Biochemist: The target is a DUF3630 family protein from Aeromonas, with this sequence: MDEASGTLLLAHHNLDWDNFPALAAGLLDEWELELLLQDSGADRHSWQLGFEGTRIWLHFEHYSGCWLSADDEEGRATLRWLSQRYKD

The starting design is an 85-residue minibinder: SLREELKKLSKFLREYSLSLPKEKADIIFLVVKYIRLVLKGGEEAEEKAEEAEYKVRKKIKKMDEYFITLINISIDKIKKYKLLN

Here is the predicted structure of the unmutated complex.
Amino acid sequence: MDEASGTLLLAHHNLDWDNFPALAAGLLDEWELELLLQDSGADRHSWQLGFEGTRIWLHFEHYSGCWLSADDEEGRATLRWLSQRYKD
Amino acid sequence: SLREELKKLSKFLREYSLSLPKEKADIIFLVVKYIRLVLKGGEEAEEKAEEAEYKVRKKIKKMDEYFITLINISIDKIKKYKLLN
């Protein structure tokens, strides 16, 4: 996790715009996250997720990849905890 | 409120797990998942919650007494919420 920017990069093989929704749905199911907003544009996805009253973002961009981000400290703490599943 | 108490327990456990080895952190993940399922409610969530509780109780049998006690106390608090709501 990058503490300075509040982002957590997700490493997934063969991830693209078409298969991103399946990845995102799997994360929501595994961790019981709430989907608050779903916005998709050309070559990008941005999903706002809820976790016990906090908000985090799941992003995809074709050349940048896939990442989670948070705008406040509660969101950053949530991402720090979630990163235990992605340290490998 | 009991709902807010469960949210505080979830936050405490998540913060505590950051200092734990992976095996214990994975068990805490299941306890946090159990809390979220109990707060969500509904038939499907209750089935998932029962499965999560079973897995937690099975996995803690080999752990030290302090960890077992913490997890059992946490589960008992969550079940009290279920019974009252």

What is the site like?

Structural biologist: The target offers aromatic side chains, including Trp31, Phe51 and Trp81, along with acidic Asp29, Glu30, Glu32 and Glu52. It also has a basic and polar stretch containing Arg80, Gln84, Arg85 and Lys87. All the structures and binding outcomes we discuss come from a predictive model, and none is measured. The model finds no reliable placement for the starting design, our initial baseline.

Biochemist: What does R14S+R36L do, across the binder's first and second helices?

Structural biologist: Predicted binding is weaker. Two arginines give way to a small polar residue and a hydrophobic one, removing two positive charges. Neither design docks convincingly, so contacts cannot explain the result.

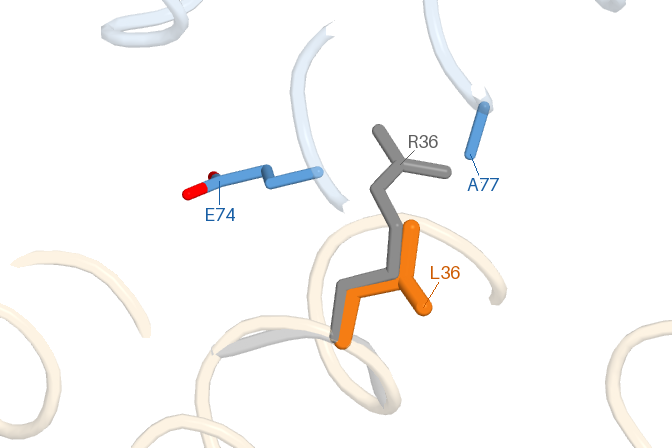
R36L is shown with target Glu74 and Ala77, the old binder overlaid on the new pose, with the old side chain gray, the new one orange and target residues blue. The close-ups each come from a single predicted structure, whose polar contacts are dashed; a bond that most other predictions lack is treated as absent in the text.

Biochemist: And F29R, in the second helix?

Structural biologist: It ranks worse. An aromatic ring becomes a flexible, charged side chain. Losing hydrophobic surface may matter, but there is no trustworthy pose to check that against.

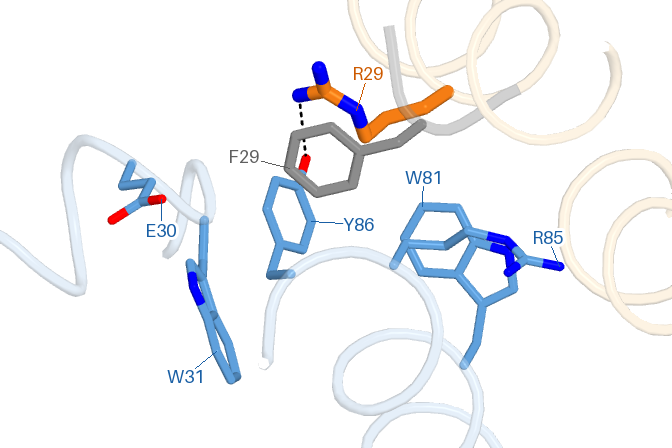
F29R is shown with target Glu30, Trp31, Trp81, Arg85 and Tyr86.

Biochemist: What about L37F, further along that helix?

Structural biologist: Predicted affinity falls. The position stays hydrophobic but becomes bulkier, and the binder's placement remains uncertain.

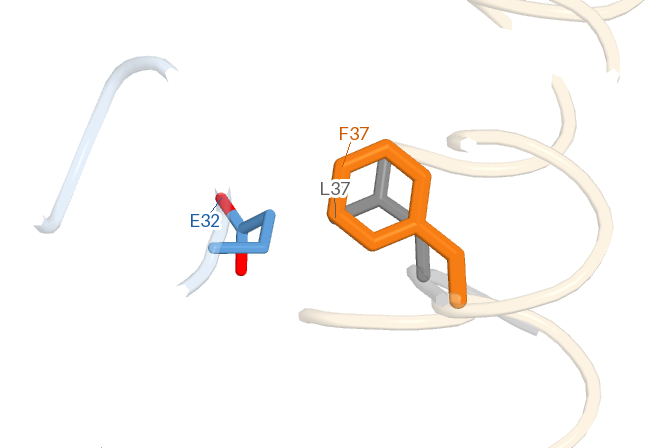
L37F is shown with target Glu32.

Biochemist: How does V32F fare, also in the second helix?

Structural biologist: That design is predicted to bind worse. A compact, branched side chain becomes a large ring, with no dependable interface before or after to explain the cost.

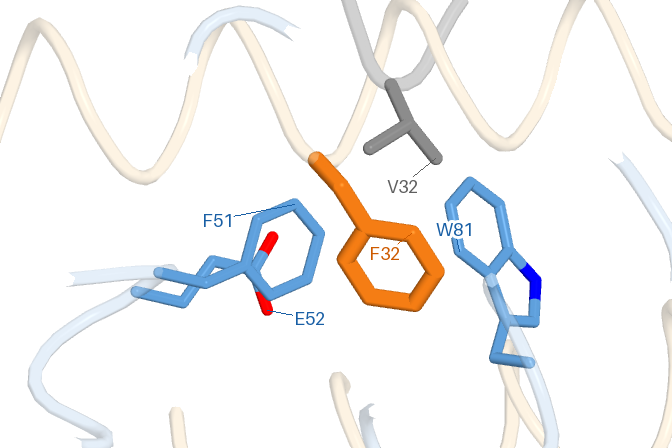
V32F is shown with target Phe51, Glu52 and Trp81.

Biochemist: What happens with R14I+D26Q?

Structural biologist: The pair is predicted to be deleterious. It removes a positive charge from the first helix and a negative one from the second. Docking stays unresolved, and the two effects cannot be separated.

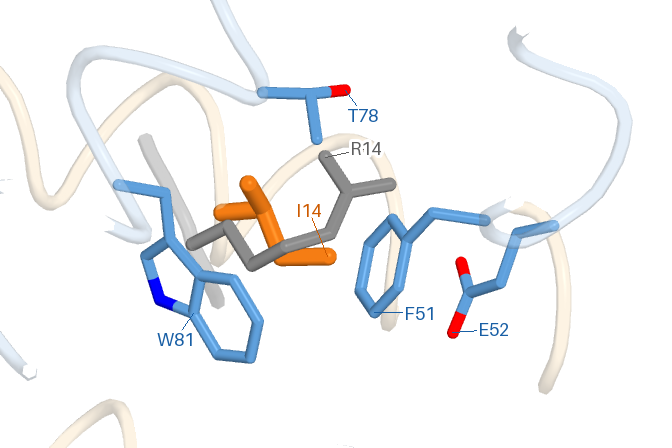
R14I is shown with target Phe51, Glu52, Thr78 and Trp81.

Biochemist: And S17F+F29W?

Structural biologist: Predicted binding is weaker. The first helix gains a ring and the second has one enlarged, but the extra aromatic surface does not settle the binder onto the target.

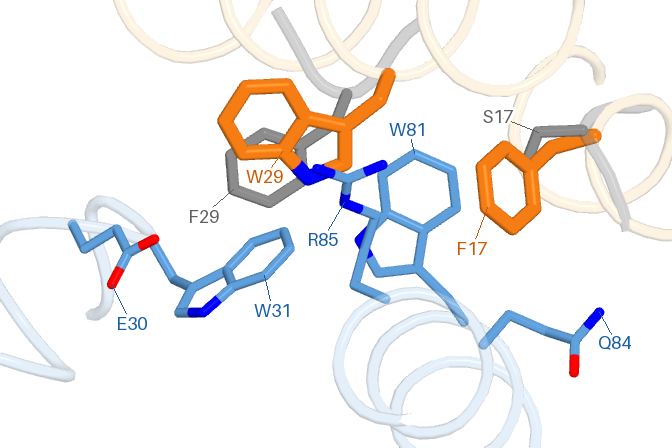
S17F+F29W is shown with target Glu30, Trp31, Trp81, Gln84 and Arg85.

Biochemist: What does R14L do alone?

Structural biologist: It ranks worse, still without a clear pose. Serine, isoleucine and leucine at binder position 14 all appear in poorer designs, which suggests that a positive charge is useful there, although only leucine is tested alone.

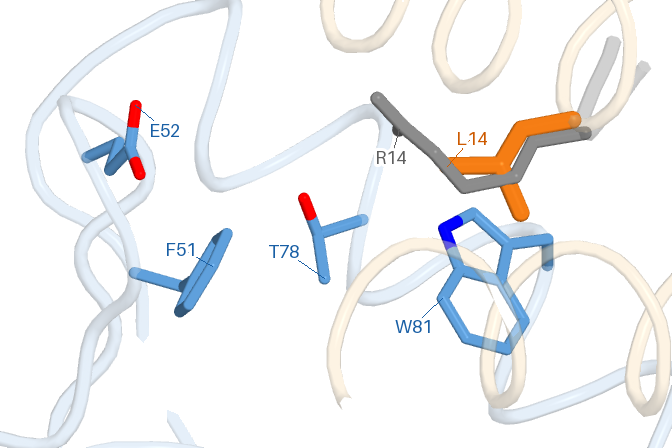
R14L is shown with target Phe51, Glu52, Thr78 and Trp81.

Biochemist: How about R14K+E15D, neighbors in the first helix?

Structural biologist: Predicted affinity rises, and this becomes the baseline. The binder now has a well-defined pose. Its Lys14 forms a salt bridge with target Glu52 and lies against target Trp81, while its Asp15 makes no consistent contact. Lysine suits such a spot because its hydrocarbon stem can rest on a ring while its charged tip reaches an acid. Still, both substitutions arrive together, so neither can take sole credit.

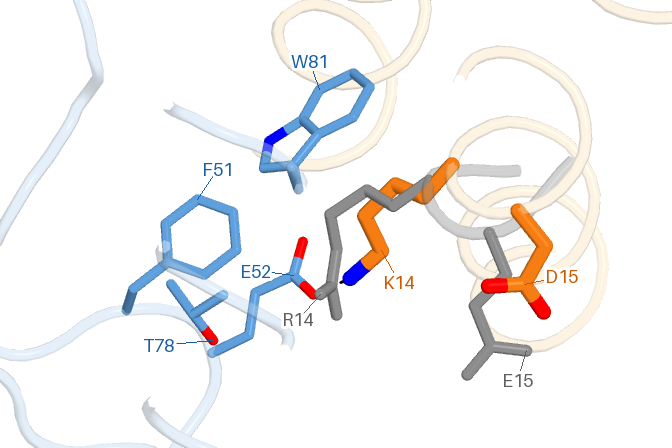
R14K+E15D is shown with target Phe51, Glu52, Thr78 and Trp81.

Biochemist: On that baseline, what does L18F+F29W do?

Structural biologist: It is predicted to bind far worse. In the baseline, binder Leu18 in the first helix rests against target Gln84, and binder Phe29 nestles among target Trp31, Trp81 and Arg85. With both enlarged, the defined pose disappears. Crowding is plausible, but this pair alone cannot locate it.

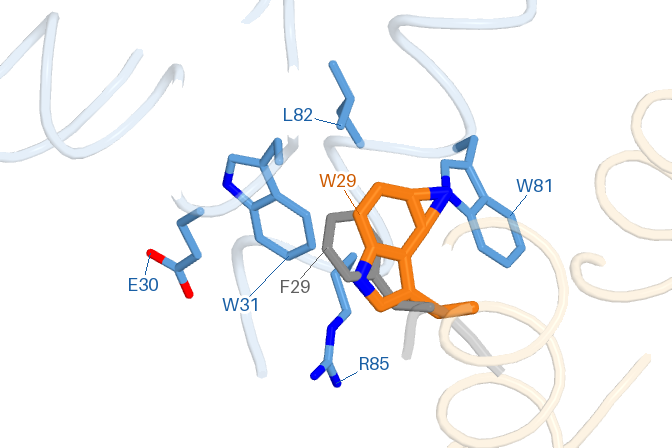
F29W is shown with target Glu30, Trp31, Trp81, Leu82 and Arg85.

Biochemist: And S10N, in the first helix?

Structural biologist: Predicted affinity falls sharply. Binder Ser10 only grazes target Glu52, yet with asparagine the binder is no longer reliably placed. So slight a contact does not explain so large a loss.

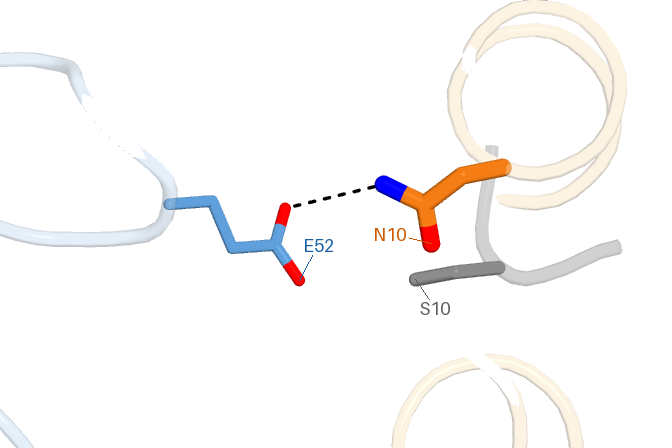
S10N is shown with target Glu52.

Biochemist: What about M63Y, in a binder loop?

Structural biologist: It ranks better and is carried forward. Neither methionine nor tyrosine keeps a steady contact with the target, so the interface offers no explanation. An effect on the binder's own fold is possible, but that is conjecture.

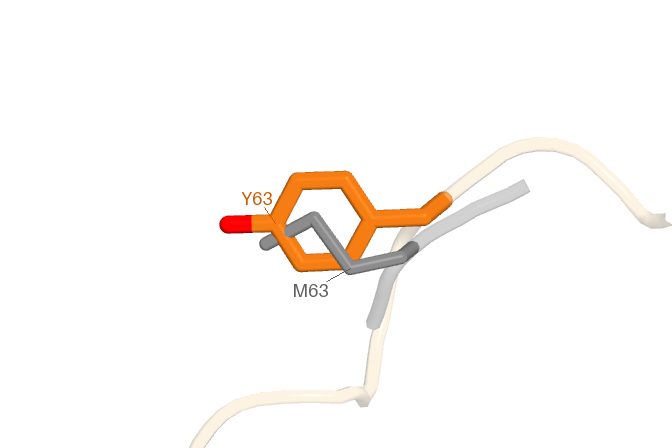
M63Y is shown with no target residue close enough to be drawn.

Biochemist: How does D26Q+V32Y fare, both in the second helix?

Structural biologist: Predicted binding is much weaker. Binder Asp26 forms a salt bridge with target Arg85 in the baseline, and binder Val32 sits against target Trp81. The new design has no credible docking. Glutamine cannot supply the charge pair, and tyrosine may be too large for valine's space, so either or both could be responsible.

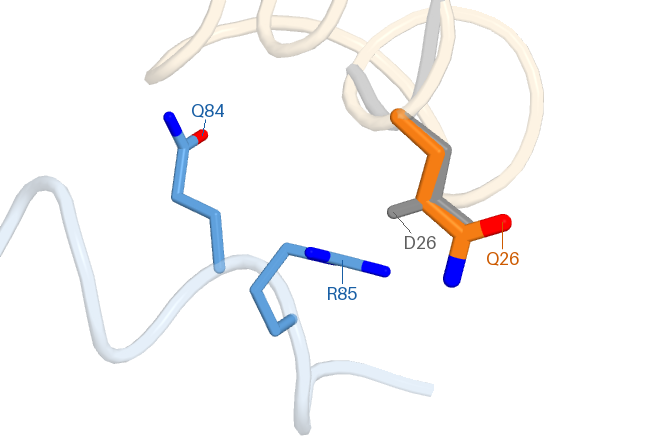
D26Q is shown with target Gln84 and Arg85, the variant overlaid on the earlier design's pose.

Biochemist: What does L18F do by itself?

Structural biologist: Predicted binding is much stronger, giving a new baseline. Where leucine meets only target Gln84, binder Phe18 lies against both Arg80 and Gln84, and its backbone hydrogen-bonds to target Lys87. A flat ring probably covers those long side chains more fully. This also points to F29W as the likely problem in L18F+F29W, although that design lacks M63Y.

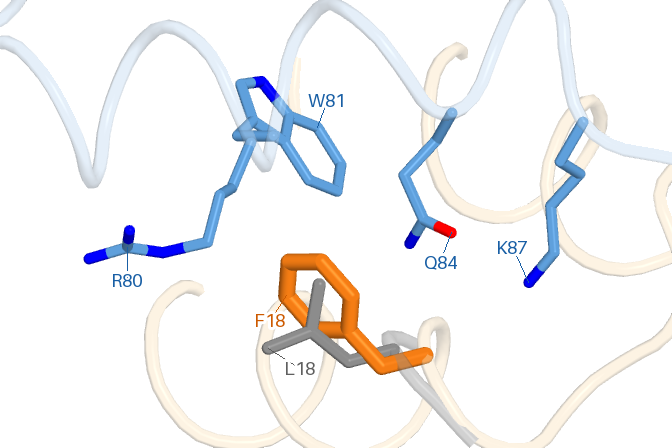
L18F is shown with target Arg80, Trp81, Gln84 and Lys87.

Biochemist: And S10N on this baseline?

Structural biologist: It ranks far worse. Binder Asn10 turns serine's glancing contact with target Glu52 into a hydrogen bond, and the pose shifts. Binder Lys33 and Arg36 gain salt bridges with target Glu32, but binder Ser17, Phe18 and Leu20 lose their backbone hydrogen bonds to target Lys87. I infer that the new polar contacts do not make up for disturbing the original seating. Asparagine here is unfavorable on both baselines.

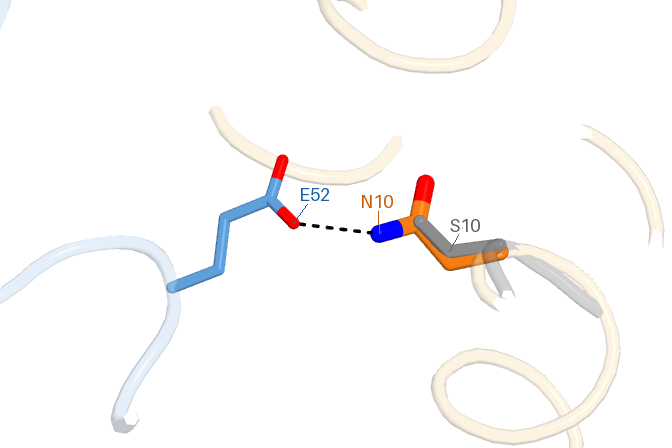
S10N is shown with target Glu52, the old binder overlaid on the new pose.

Biochemist: What about K79E, in the fourth helix?

Structural biologist: It is predicted to be about neutral, and the baseline stays. Neither side chain engages the target consistently, which probably explains why reversing the charge matters so little.

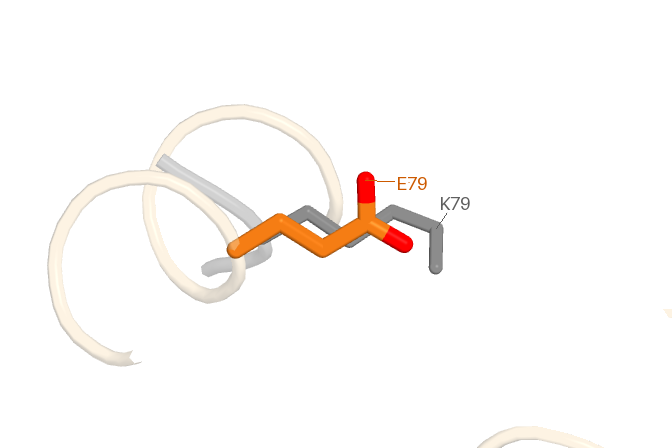
K79E is shown with no target residue close enough to be drawn.

Biochemist: How does F29R fare on the present baseline?

Structural biologist: Predicted affinity falls steeply. Binder Phe29 fits against target Trp31, Trp81 and Arg85, whereas the arginine design has no settled pose. Arginine is probably a poor replacement for that hydrophobic ring, and it would bring a positive charge near the target's Arg85.

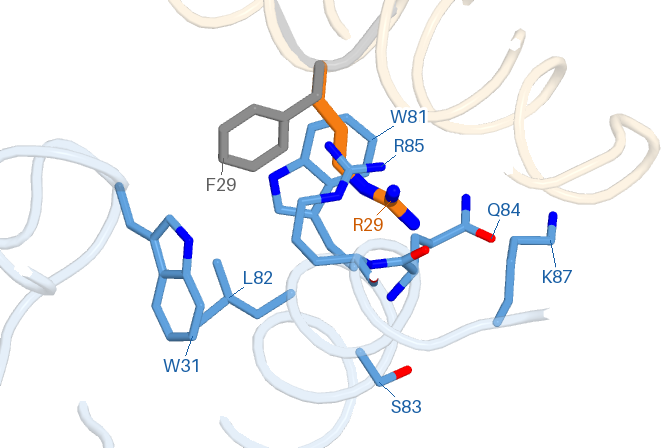
F29R is shown with target residues including Trp31, Trp81 and Arg85, the variant overlaid on the earlier design's pose.

Biochemist: And K7E, in the first helix?

Structural biologist: Predicted binding is essentially unchanged, and the substitution is not kept. Although this helix contributes to the interface, neither lysine nor glutamate at position 7 makes a lasting contact with the target.

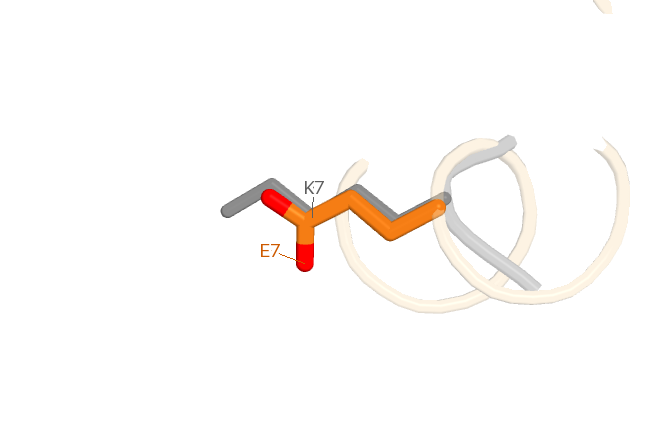
K7E is shown with no target residue close enough to be drawn.

Biochemist: What does A25L do, in the second helix?

Structural biologist: It is predicted to be strongly deleterious. The backbone of binder Ala25 hydrogen-bonds to target Arg85, whereas Leu25 instead presses against target Gln84. Binder Phe18 gains contact with target Trp81, but both it and binder Ser17 lose their backbone hydrogen bonds to target Lys87. The larger side chain seems to prevent the close approach those bonds require.

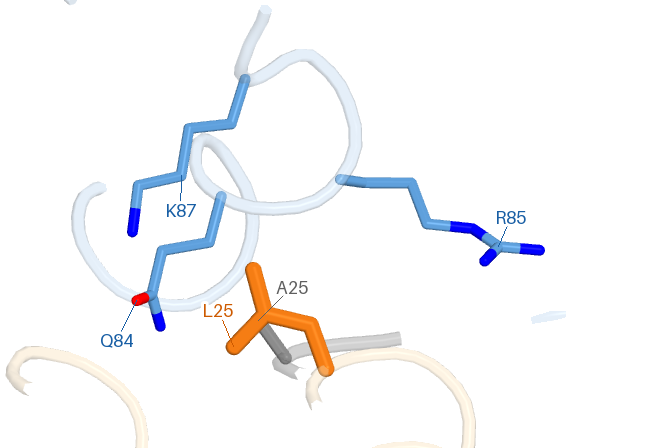
A25L is shown with target Gln84, Arg85 and Lys87.

Biochemist: What about L37K+K40H, in the same helix?

Structural biologist: The design is predicted to bind much worse. In the baseline, binder Leu37 leans on target Glu32 while binder Lys40 forms a salt bridge with it. After the substitutions, the placement becomes unreliable. Histidine is shorter than lysine and mostly uncharged at neutral pH, and a lysine at 37 apparently does not compensate, though their separate effects are unknown.

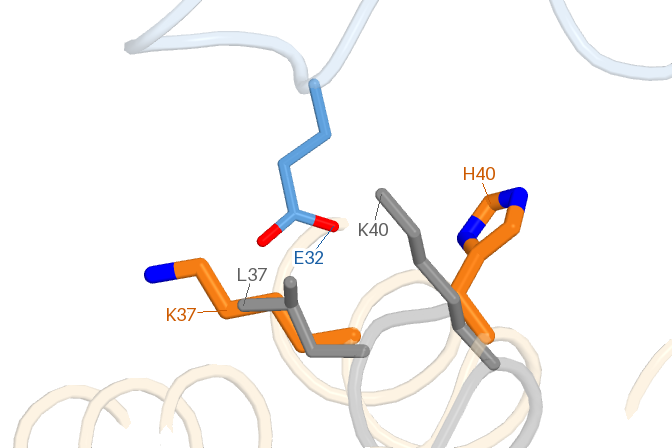
L37K+K40H is shown with target Glu32.

Biochemist: Which design comes out best overall?

Structural biologist: The one carrying R14K+E15D+L18F+M63Y, which ranks far better than the start and has a confidently predicted interface. Its sequence is: SLREELKKLSKFLKDYSFSLPKEKADIIFLVVKYIRLVLKGGEEAEEKAEEAEYKVRKKIKKYDEYFITLINISIDKIKKYKLLN

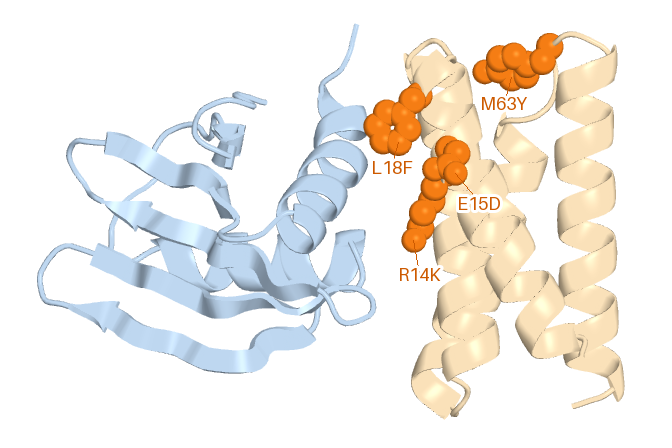
The whole final complex is shown with the target pale blue, the binder pale orange and the side chains of R14K+E15D+L18F+M63Y as orange spheres.

Biochemist: So what does this target want from a binder?

Structural biologist: The predictions favor a hydrophobic center with matched charges around it, presented mainly by the binder's first two helices. At the center, binder Phe29 meets target Trp31, Trp81 and Arg85, while compact binder Val32 adjoins Trp81. A phenylalanine at binder position 18, against target Arg80 and Gln84, gives the clearest predicted gain from a single substitution.

Around these, binder Lys14 and Arg36 pair with target Glu52 and also touch target Phe51. Binder Lys40 pairs with target Glu32, supported by packing from binder Lys33 and Leu37. Binder Lys48, in the third helix, reaches target Asp29 and Glu32, although no substitution tests it. The target's Arg85 finds an acidic partner in binder Asp26.

The predictions also favor close backbone contact, from binder Ser17, Phe18 and Leu20 to target Lys87 and from binder Ala25 to target Arg85, with small side chains kept at binder positions 10 and 25. They disfavor arginine or, less certainly, tryptophan at 29, aromatic rings at 32, and designs that remove the charge at 14, 26 or 40, though much of that evidence comes from paired substitutions. They also argue against gaining a side-chain contact at the expense of those backbone hydrogen bonds.